# An antibody Fv against a Streptomyces peptidase inhibitor

The target, a family I36 peptidase inhibitor: MKARFRKRAGVGVAALLMTVGTAVASAPPASADVSQCPREHVCVWDNDVAYGEPRWKSTGNLYNLHSEHGMVIVNNGVYFPGADHIRFNVTSGGANYQGCLHYPNDPNRDSFIGAVTLNSAVWGPEC

The starting heavy and light variable domains: VH: EVQLQQSGPELVKPGASVKISCKASGYTDTNLNIHWVKQSHGKSLEWVGYTVSLFDYTGYNQKFKSKATLTLDNSSRTAYMELRSLTSEDSAVYYCVRVEVDHGPAAAMYWGQGTTLTVSS VL: DIKMTQSPSSMYASLGERVTITCKASQGINNGLSWFQQKPGKSPKTLIYRTSRLADGVPSRFSGSGSGQDYSLTISSLEYEDMGIYYCLQYNQEPLTFGAGTKLELK

Structure prediction before any mutation:
């Protein structure tokens, strides 16, 4: 079965293969508190609404993280040419998605429902 | 530990072009973030631009966009800066600078040994 | 472009003296500032990044501080090997811009 890719509303959805699926819309920011992501970090929650503290946070890159209950990914970084955007790659429902989280001041974020693997989140340039 | 080896000094005529190389070696990851800096008269430092290998991205200081072409060959781990239509104002020492992001958001910077370019009429 | 005004342009100091060099940015740079040392005929060497973080292999007598537009580099007790030119660099906004340098000479 071709895996279905699921994202919350408010962020673009892409599929690499012949099937693309979108699911439940992203929760509005008001129902989640991404302020738990410290400055200079990329942060990943193992839920799809960013409740509580992020399970993973890093001032560097992140690789091979998995959740059965969704993810929220947040860029709360700082400016540096070539190293202030998070370029990320996830697998959800067998489909692959590549995204970009922008910085500055307003942290950008993306979210995924269900079983999801963050294959990589790498500090890089503007997408 | 990362080392940068730049190509040797260049003496060229006005109107010519030159291509300066910067080879990265060491244990570092497959992604290269290489920046270039011009130092005039042994003191005045100017940022030329950068390349990032993993994303095939090149950014320029607008001042240098018509003068410089920055490229990177990831297979040889070598960055290049080509300077065209050379004039005496292009005479300077040019540095490549490796930026390492895997140590945190404040990127560690490692400087090459410099390449002296002399443009004489 | 963000202008970096570095002070003083040159100074003399004695061994063991506390030395402070400053950089003022024309706008806030959110701590995106590094300090470099350059000796004659040599490439620059990074001392401090992100305002206050010591680069690998740099002696602890070097420290950096500041916020907003105002930043400083301090050498707590000057050593003979510390002679050279010191530059600041902001990397909070393209294009990246440098201070004009501070020449530090032994008295």
């Amino acid at each position: 079965m071709k895996a279905r890719f699921r994202k919350r509303a408010g962020v673009g959805v892409a599929a690499l293969l012949m099937t693309v699926g979108t699911a439940v819309a992203s929760a509005p920011p008001a129902s989640a508190d991404v302020s738990q992501c410290p400055r200079e970090h990329v942060c990943v929650w193992d839920n799809d609404v960013a409740y509580g503290e992020p399970r993973w946070k890093s001032t560097g890159n992140l690789y091979n993280l998995h959740s059965e209950h969704g993810m929220v990914i947040v860029n709360n970084g700082v400016y540096f040419p070539g190293a202030d955007h998070i370029r990320f790659n996830v697998t959800s429902g067998g489909a692959n998605y590549q995204g970009c989280l922008h910085y500055p001041n307003d942290p950008n974020r993306d979210s995924f429902i269900g079983a999801v693997t963050l294959n990589s989140a790498v500090w890089g340039p503007e997408c | 530990e990362v080392q940068l080896q730049q190509s040797g000094p260049e003496l060229v005529k006005p109107g010519a072009s030159v291509k300066i190389s910067c080879k990265a070696s060491g244990y570092t990851d497959t992604n290269l973030n290489i920046h270039w800096v011009k130092q005039s008269h042994g003191k005045s430092l100017e940022w030329v631009g950068y390349t990032v290998s993993l994303f095939d991205y090149t950014g320029y200081n607008q001042k240098f966009k018509s003068k410089a072409t920055l490229t990177l060959d990831n297979s040889s781990r070598t960055a290049y800066m080509e300077l065209r239509s050379l004039t005496s104002e292009d005479s300077a020492v040019y540095y490549c600078v490796r930026v390492e992001v895997d140590h945190g958001p404040a990127a560690a910077m490692y400087w090459g040994q410099g390449t002296t370019l002399t443009v004489s009429s | 472009d963000i202008k970096m005004t570095q002070s003083p342009s040159s100074m003399y100091a004695s061994l063991g003296e506390r030395v402070t060099i400053t950089c003022k940015a024309s706008q806030g740079i959110n701590n995106g500032l590094s300090w470099f040392q350059q000796k004659p005929g040599k490439s620059p060497k990074t001392l401090i990044y992100r305002t206050s973080r010591l680069a690998d292999g740099v002696p602890s007598r070097f420290s950096g501080s500041g916020s907003g537009q105002d930043y400083s580099l301090t050498i707590s007790s000057l050593e003979y090997e510390d002679m050279g030119i010191y530059y600041c660099l902001q990397y909070n906004q393209e294009p990246l811009t440098f201070g004009a340098g501070t020449k530090l000479e032994l008295k």

The site centered on a target loop running from Val78 to Ala83, flanked by Arg39 and Glu40 and by the stretch from Val122 to Glu126. Numbering is sequential along each chain.

All structures and effects here were computed: a prediction, not an experiment, decided each outcome. Each step mutated the parent, the best design up to that point.

## The central loop and its flanks

Step 1 made light Y91T, where the tyrosine had packed against target Phe80. After this mutation, predicted affinity was higher, and the variant became the parent. Threonine kept the contact, and heavy Pro105 gained one with target Asp84. The smaller side chain may have eased crowding around Phe80.

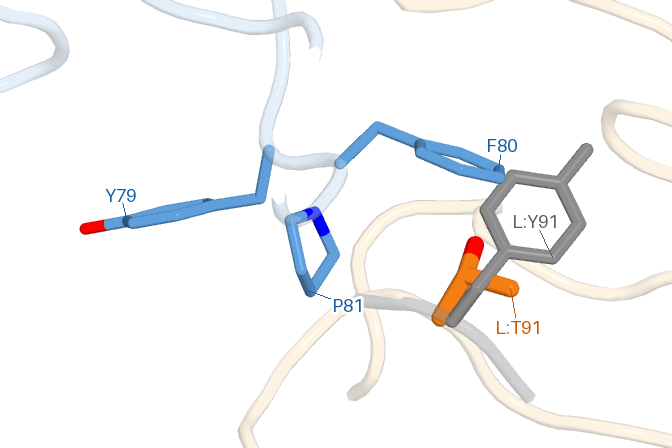
Light Y91T beside target Phe80, with the old side chain gray, the new one orange and target residues blue. Throughout, dashed lines are the polar contacts of just the one model drawn; the text follows the consensus of the predictions, so the two can differ.

Step 2 combined heavy N33Y, P105G and A107P with light N30D. Heavy Asn33 had hydrogen-bonded to the target's Gly82 backbone, heavy Pro105 had rested on target Gly77, Val78, Asp84 and Trp123, and heavy Ala107 had grazed target Phe80. Light Asn30 had no stable contact. The modelled grip tightened, and all four were kept. Heavy Tyr33 lay against target Gly82, Ala83 and Trp123, hydrogen-bonding to the Trp123 backbone. Heavy Pro107 packed against target Phe80, and light Asp30 formed a salt bridge with target Arg39. Together these plausibly outweighed the packing lost at heavy Gly105.

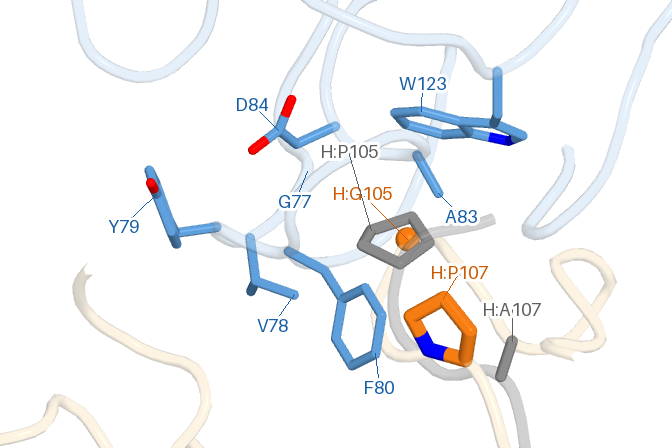
Heavy P105G and A107P near target Val78, Phe80 and Trp123.

Step 3 made heavy Y33G, V52G and D102T with light R53N. Heavy Tyr33 had held the contacts just described, heavy Val52 had touched target Gly82 and Pro125, and heavy Asp102 had brushed target Thr59 and Gly60. Light Arg53 had paired with target Glu40. For predicted binding, the set was highly detrimental and was discarded. The complex could not be modelled reliably, perhaps because packing, a hydrogen bond and a salt bridge were removed together.

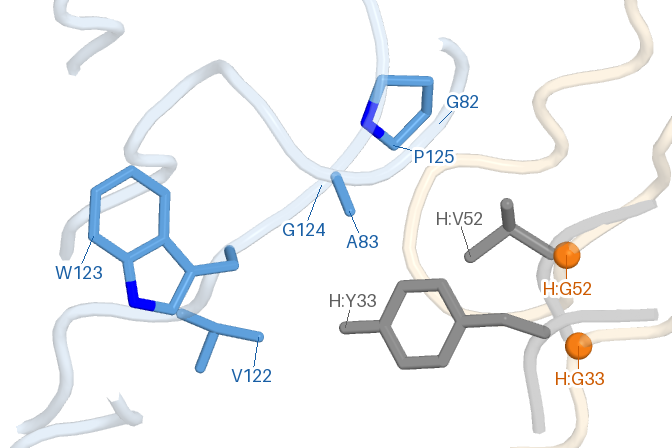
Heavy Y33G and V52G overlaid on the parent's pose, near target Gly82, Trp123 and Pro125.

Step 4 paired heavy Y50K with heavy G104S. The tyrosine had covered target Pro81 and Gly82, while the glycine had skimmed target Glu40 and Thr59. The pair greatly weakened predicted binding and was dropped. Again no dependable placement emerged. Lysine may have been a poor cover for an uncharged surface, though the serine could also have contributed.

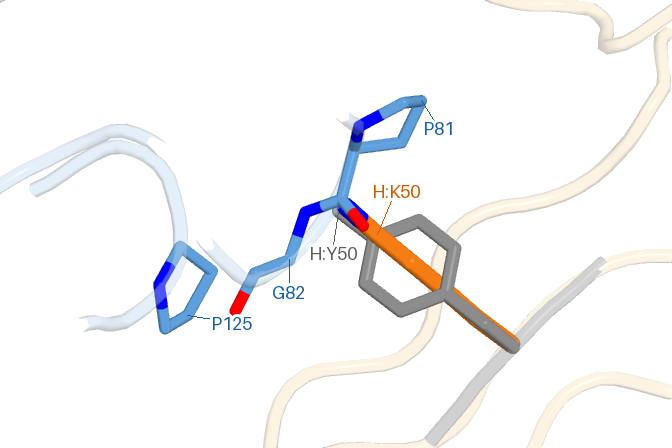
Heavy Y50K overlaid on the parent's pose, near target Pro81 and Gly82.

Step 5 made heavy V99F, at a valine that had packed against target Phe80. When it was introduced, the computed complex was weaker, so valine stayed. Phenylalanine still touched Phe80, but probably fitted the available space less well.

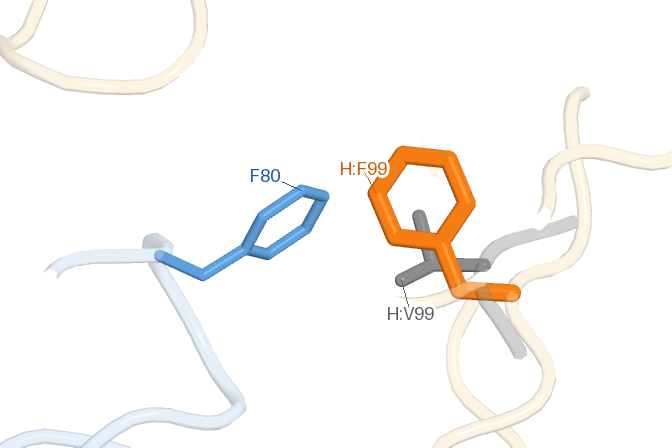
Heavy V99F against target Phe80.

## The edges of the site

Step 6 made heavy L54G and light N92R. The leucine had contacted target Val122, and the asparagine had only just reached target Tyr79. So mutated, the binder was predicted to bind more strongly, and it became the parent. Light Arg92 lay against Tyr79, as arginine's flat, charged tip often does with aromatic rings. Heavy Gly54 lost contact and heavy Tyr33 left target Gly82, while heavy Tyr50 reached target Pro125. Either mutation could have supplied the gain.

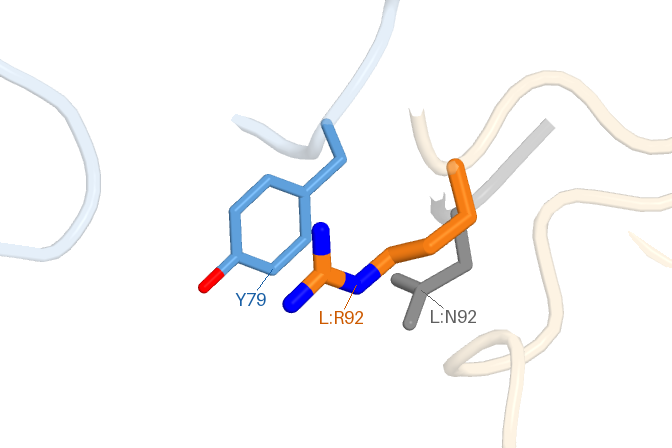
Light N92R beside target Tyr79.

Step 7 made heavy D102N, where aspartate had lightly touched target Thr59 and Gly60. Afterward, predicted affinity was about the same, and the parent stood. Asparagine grazed those residues and target Asn61, suggesting that charge mattered little here.

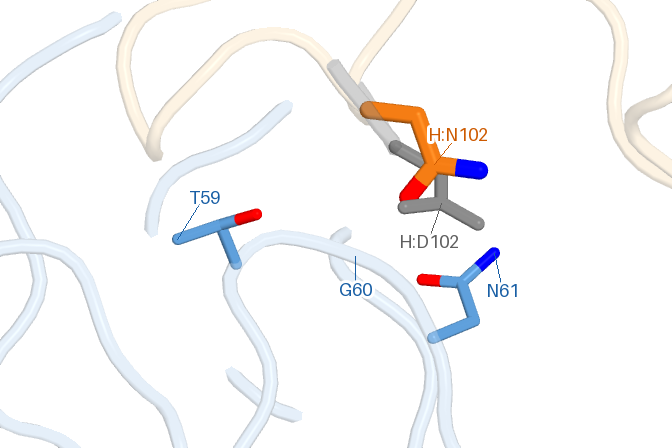
Heavy D102N near target Thr59, Gly60 and Asn61.

Step 8 altered the binder by heavy F55Y and light Q93N. The phenylalanine had spanned target Arg87, Val122, Gly124 and Pro125, and the glutamine had brushed target Pro81. The modelled grip loosened sharply, and neither was kept. Heavy Tyr55 lost Val122 and Gly124, and light Asn93 had no lasting contact. Heavy Tyr50 left Pro125, although heavy Tyr33 regained target Gly82. The added hydroxyl may have displaced the ring from its patch.

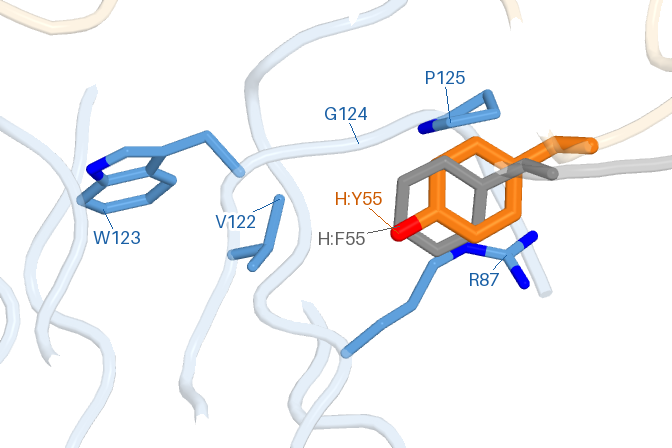
Heavy F55Y near target Arg87, Val122 and Pro125.

Step 9 made heavy Y57N, at a tyrosine that had rested on target Pro125 and Glu126. For predicted binding, it was roughly neutral and was not adopted. Asparagine still touched Pro125 and hydrogen-bonded to target Arg87 and the Glu126 backbone, apparently compensating for the lost ring.

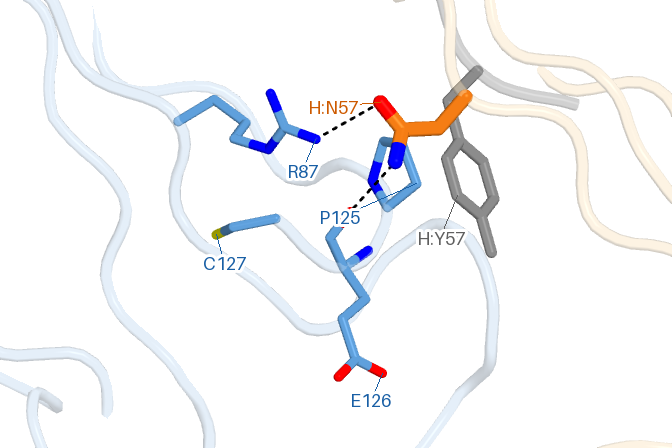
Heavy Y57N among target Arg87, Pro125 and Glu126.

Step 10 combined heavy G104P and G105D with light D30K and R92F. Both glycines had skimmed target Thr59, with heavy Gly105 also near target Glu40. Light Asp30 had paired with target Arg39, and light Arg92 had lain on target Tyr79. These mutations weakened predicted binding and were dropped. Light Phe92 still met Tyr79, but light Lys30 lost the salt bridge, and both new heavy residues merely grazed Glu40. Putting like charges near Arg39 and Glu40 was a plausible cost.

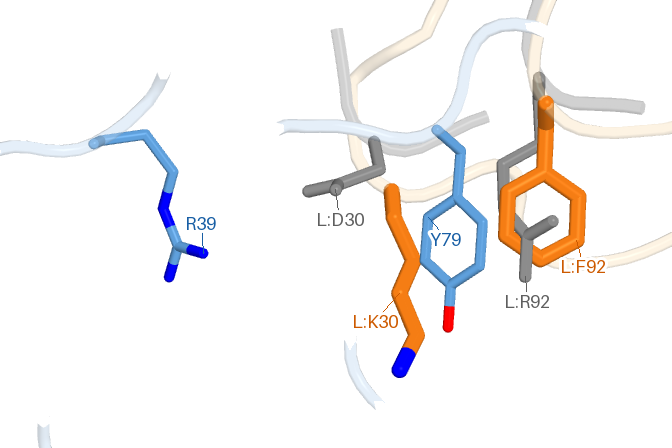
Light R92F and D30K near target Tyr79 and Arg39.

## The heavy chain over the strands and central loop

Step 11 made heavy F55L and V99T. The phenylalanine had covered the target patch from step 8, and the valine had touched target Phe80. With both introduced, the computed complex was weaker, and the parent remained. Heavy Leu55 lost target Val122 and Gly124, as tyrosine had, while heavy Thr99 set a polar group beside Phe80. Light Arg50 also lost a salt bridge to target Glu40. New hydrogen bonds from the heavy Asp102 and Gly104 backbones to target Thr59 apparently did not compensate.

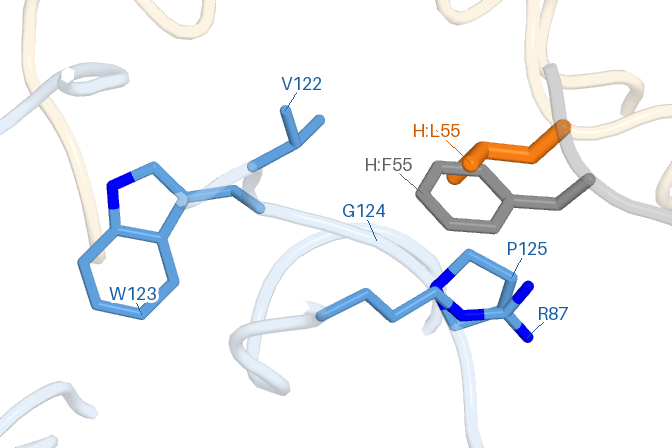
Heavy F55L near target Arg87, Val122 and Pro125.

Step 12 made heavy D29S and Y33F. The aspartate had no stable contact, while the tyrosine had packed against target Ala83 and Trp123 and bonded to the latter's backbone. This variant was expected to bind less strongly and was set aside. Heavy Ser29 remained out of contact, and heavy Phe33 touched target Gly82 and Ala83 but lost Trp123 altogether. The missing hydroxyl was the likeliest cause.

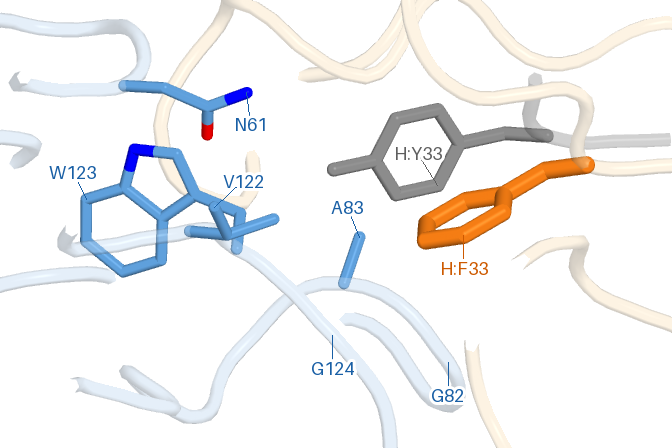
Heavy Y33F near target Gly82, Ala83 and Trp123.

Step 13 made heavy D29F and A108I, at positions with no persistent target contact. After these mutations, predicted affinity was higher, and both were carried forward. Neither new residue held a contact, so any effect was presumably indirect. Heavy Tyr33 regained target Gly82, heavy Val101 shifted from target Trp123 to Ala83, and heavy Asp102 hydrogen-bonded to target Thr59.

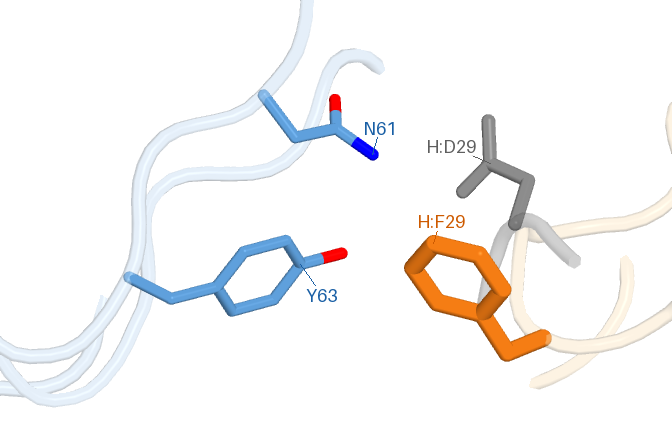
Heavy D29F, with target Asn61 and Tyr63.

## Around target Arg39, Glu40 and Phe80

Step 14 altered heavy A106R and light D30W. The alanine had grazed target Glu40, and the aspartate had paired with target Arg39 while touching target Tyr79. The predicted grip became much looser, so both were rejected. Light Trp30 kept Tyr79 but could not form the salt bridge, and heavy Arg106 found no stable partner. Heavy Asp102 also lost its hold on target Thr59 and Gly60. Both polar losses probably mattered.

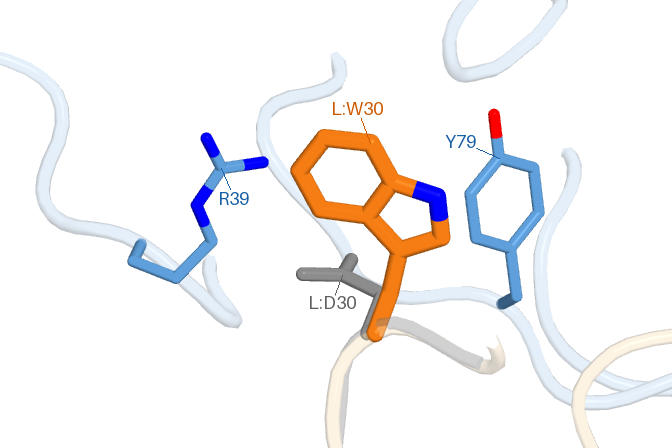
Light D30W near target Arg39 and Tyr79.

Step 15 combined heavy G54F and V99A with light D30Y and T91Y. Heavy Gly54 had been out of contact, heavy Val99 and light Thr91 had packed against target Phe80, and light Asp30 had engaged target Arg39 and Tyr79. For modelled binding, the combination was strongly detrimental and was discarded. Heavy Phe54 reached target Val122, and heavy Ala99 and light Tyr91 still touched Phe80, but light Tyr30 lost both partners. Heavy Tyr57 and Asp102 also lost contacts, while heavy His35 and Phe55 gained some. The broken salt bridge and the reversal of step 1 were likely contributors.

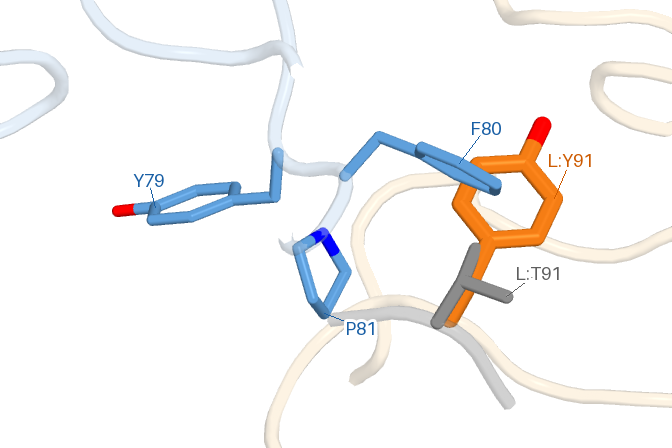
Light T91Y beside target Phe80.

Step 16 made light R50M. The arginine had packed against target Val78 and paired with target Glu40, but sat close to target Arg39. The mutation left predicted binding essentially unchanged, and arginine stayed. Methionine kept only Val78, so losing an attraction and a repulsion may have balanced out.

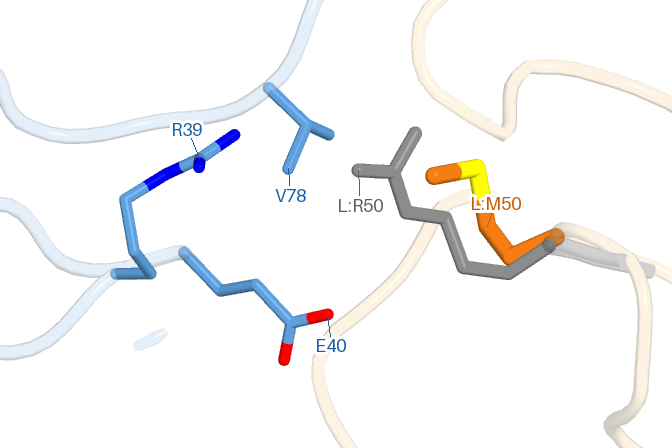
Light R50M near target Arg39, Glu40 and Val78.

## What this target asks of a binder

The best design came from step 13 and was predicted to bind far better than the start, with a confidently modelled interface. It carried heavy D29F, N33Y, L54G, P105G, A107P and A108I, with light N30D, Y91T and N92R.

Its sequence: VH: EVQLQQSGPELVKPGASVKISCKASGYTFTNLYIHWVKQSHGKSLEWVGYTVSGFDYTGYNQKFKSKATLTLDNSSRTAYMELRSLTSEDSAVYYCVRVEVDHGGAPIMYWGQGTTLTVSS VL: DIKMTQSPSSMYASLGERVTITCKASQGIDNGLSWFQQKPGKSPKTLIYRTSRLADGVPSRFSGSGSGQDYSLTISSLEYEDMGIYYCLQTRQEPLTFGAGTKLELK

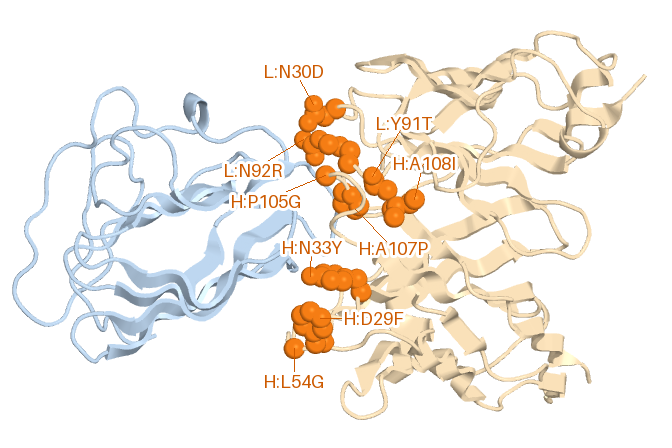
The final complex, with the target pale blue, the binder pale orange and side chains changed from the start as orange spheres.

The predictions favored modest side chains around target Phe80: valine at heavy 99 and threonine at light 91, alongside heavy Pro107 and Met109. They favored aromatic cover nearby, with heavy Tyr50 over target Pro81 and Gly82, heavy Tyr33 bonding to the target's Trp123 backbone, and heavy Phe55 on target Val122 and Pro125. The preferred designs also placed light Asp30 opposite target Arg39, light Arg53 opposite target Glu40, and light Arg92 on target Tyr79. Much of this evidence came from combined mutations, so individual contributions remained uncertain.

Heavy 57, heavy 102 and light 50 each tolerated a substitution. The predictions argued against aromatic bulk at heavy 99 or light 91, and every variant that replaced heavy Tyr33, Tyr50 or Phe55, or light Asp30, fared worse.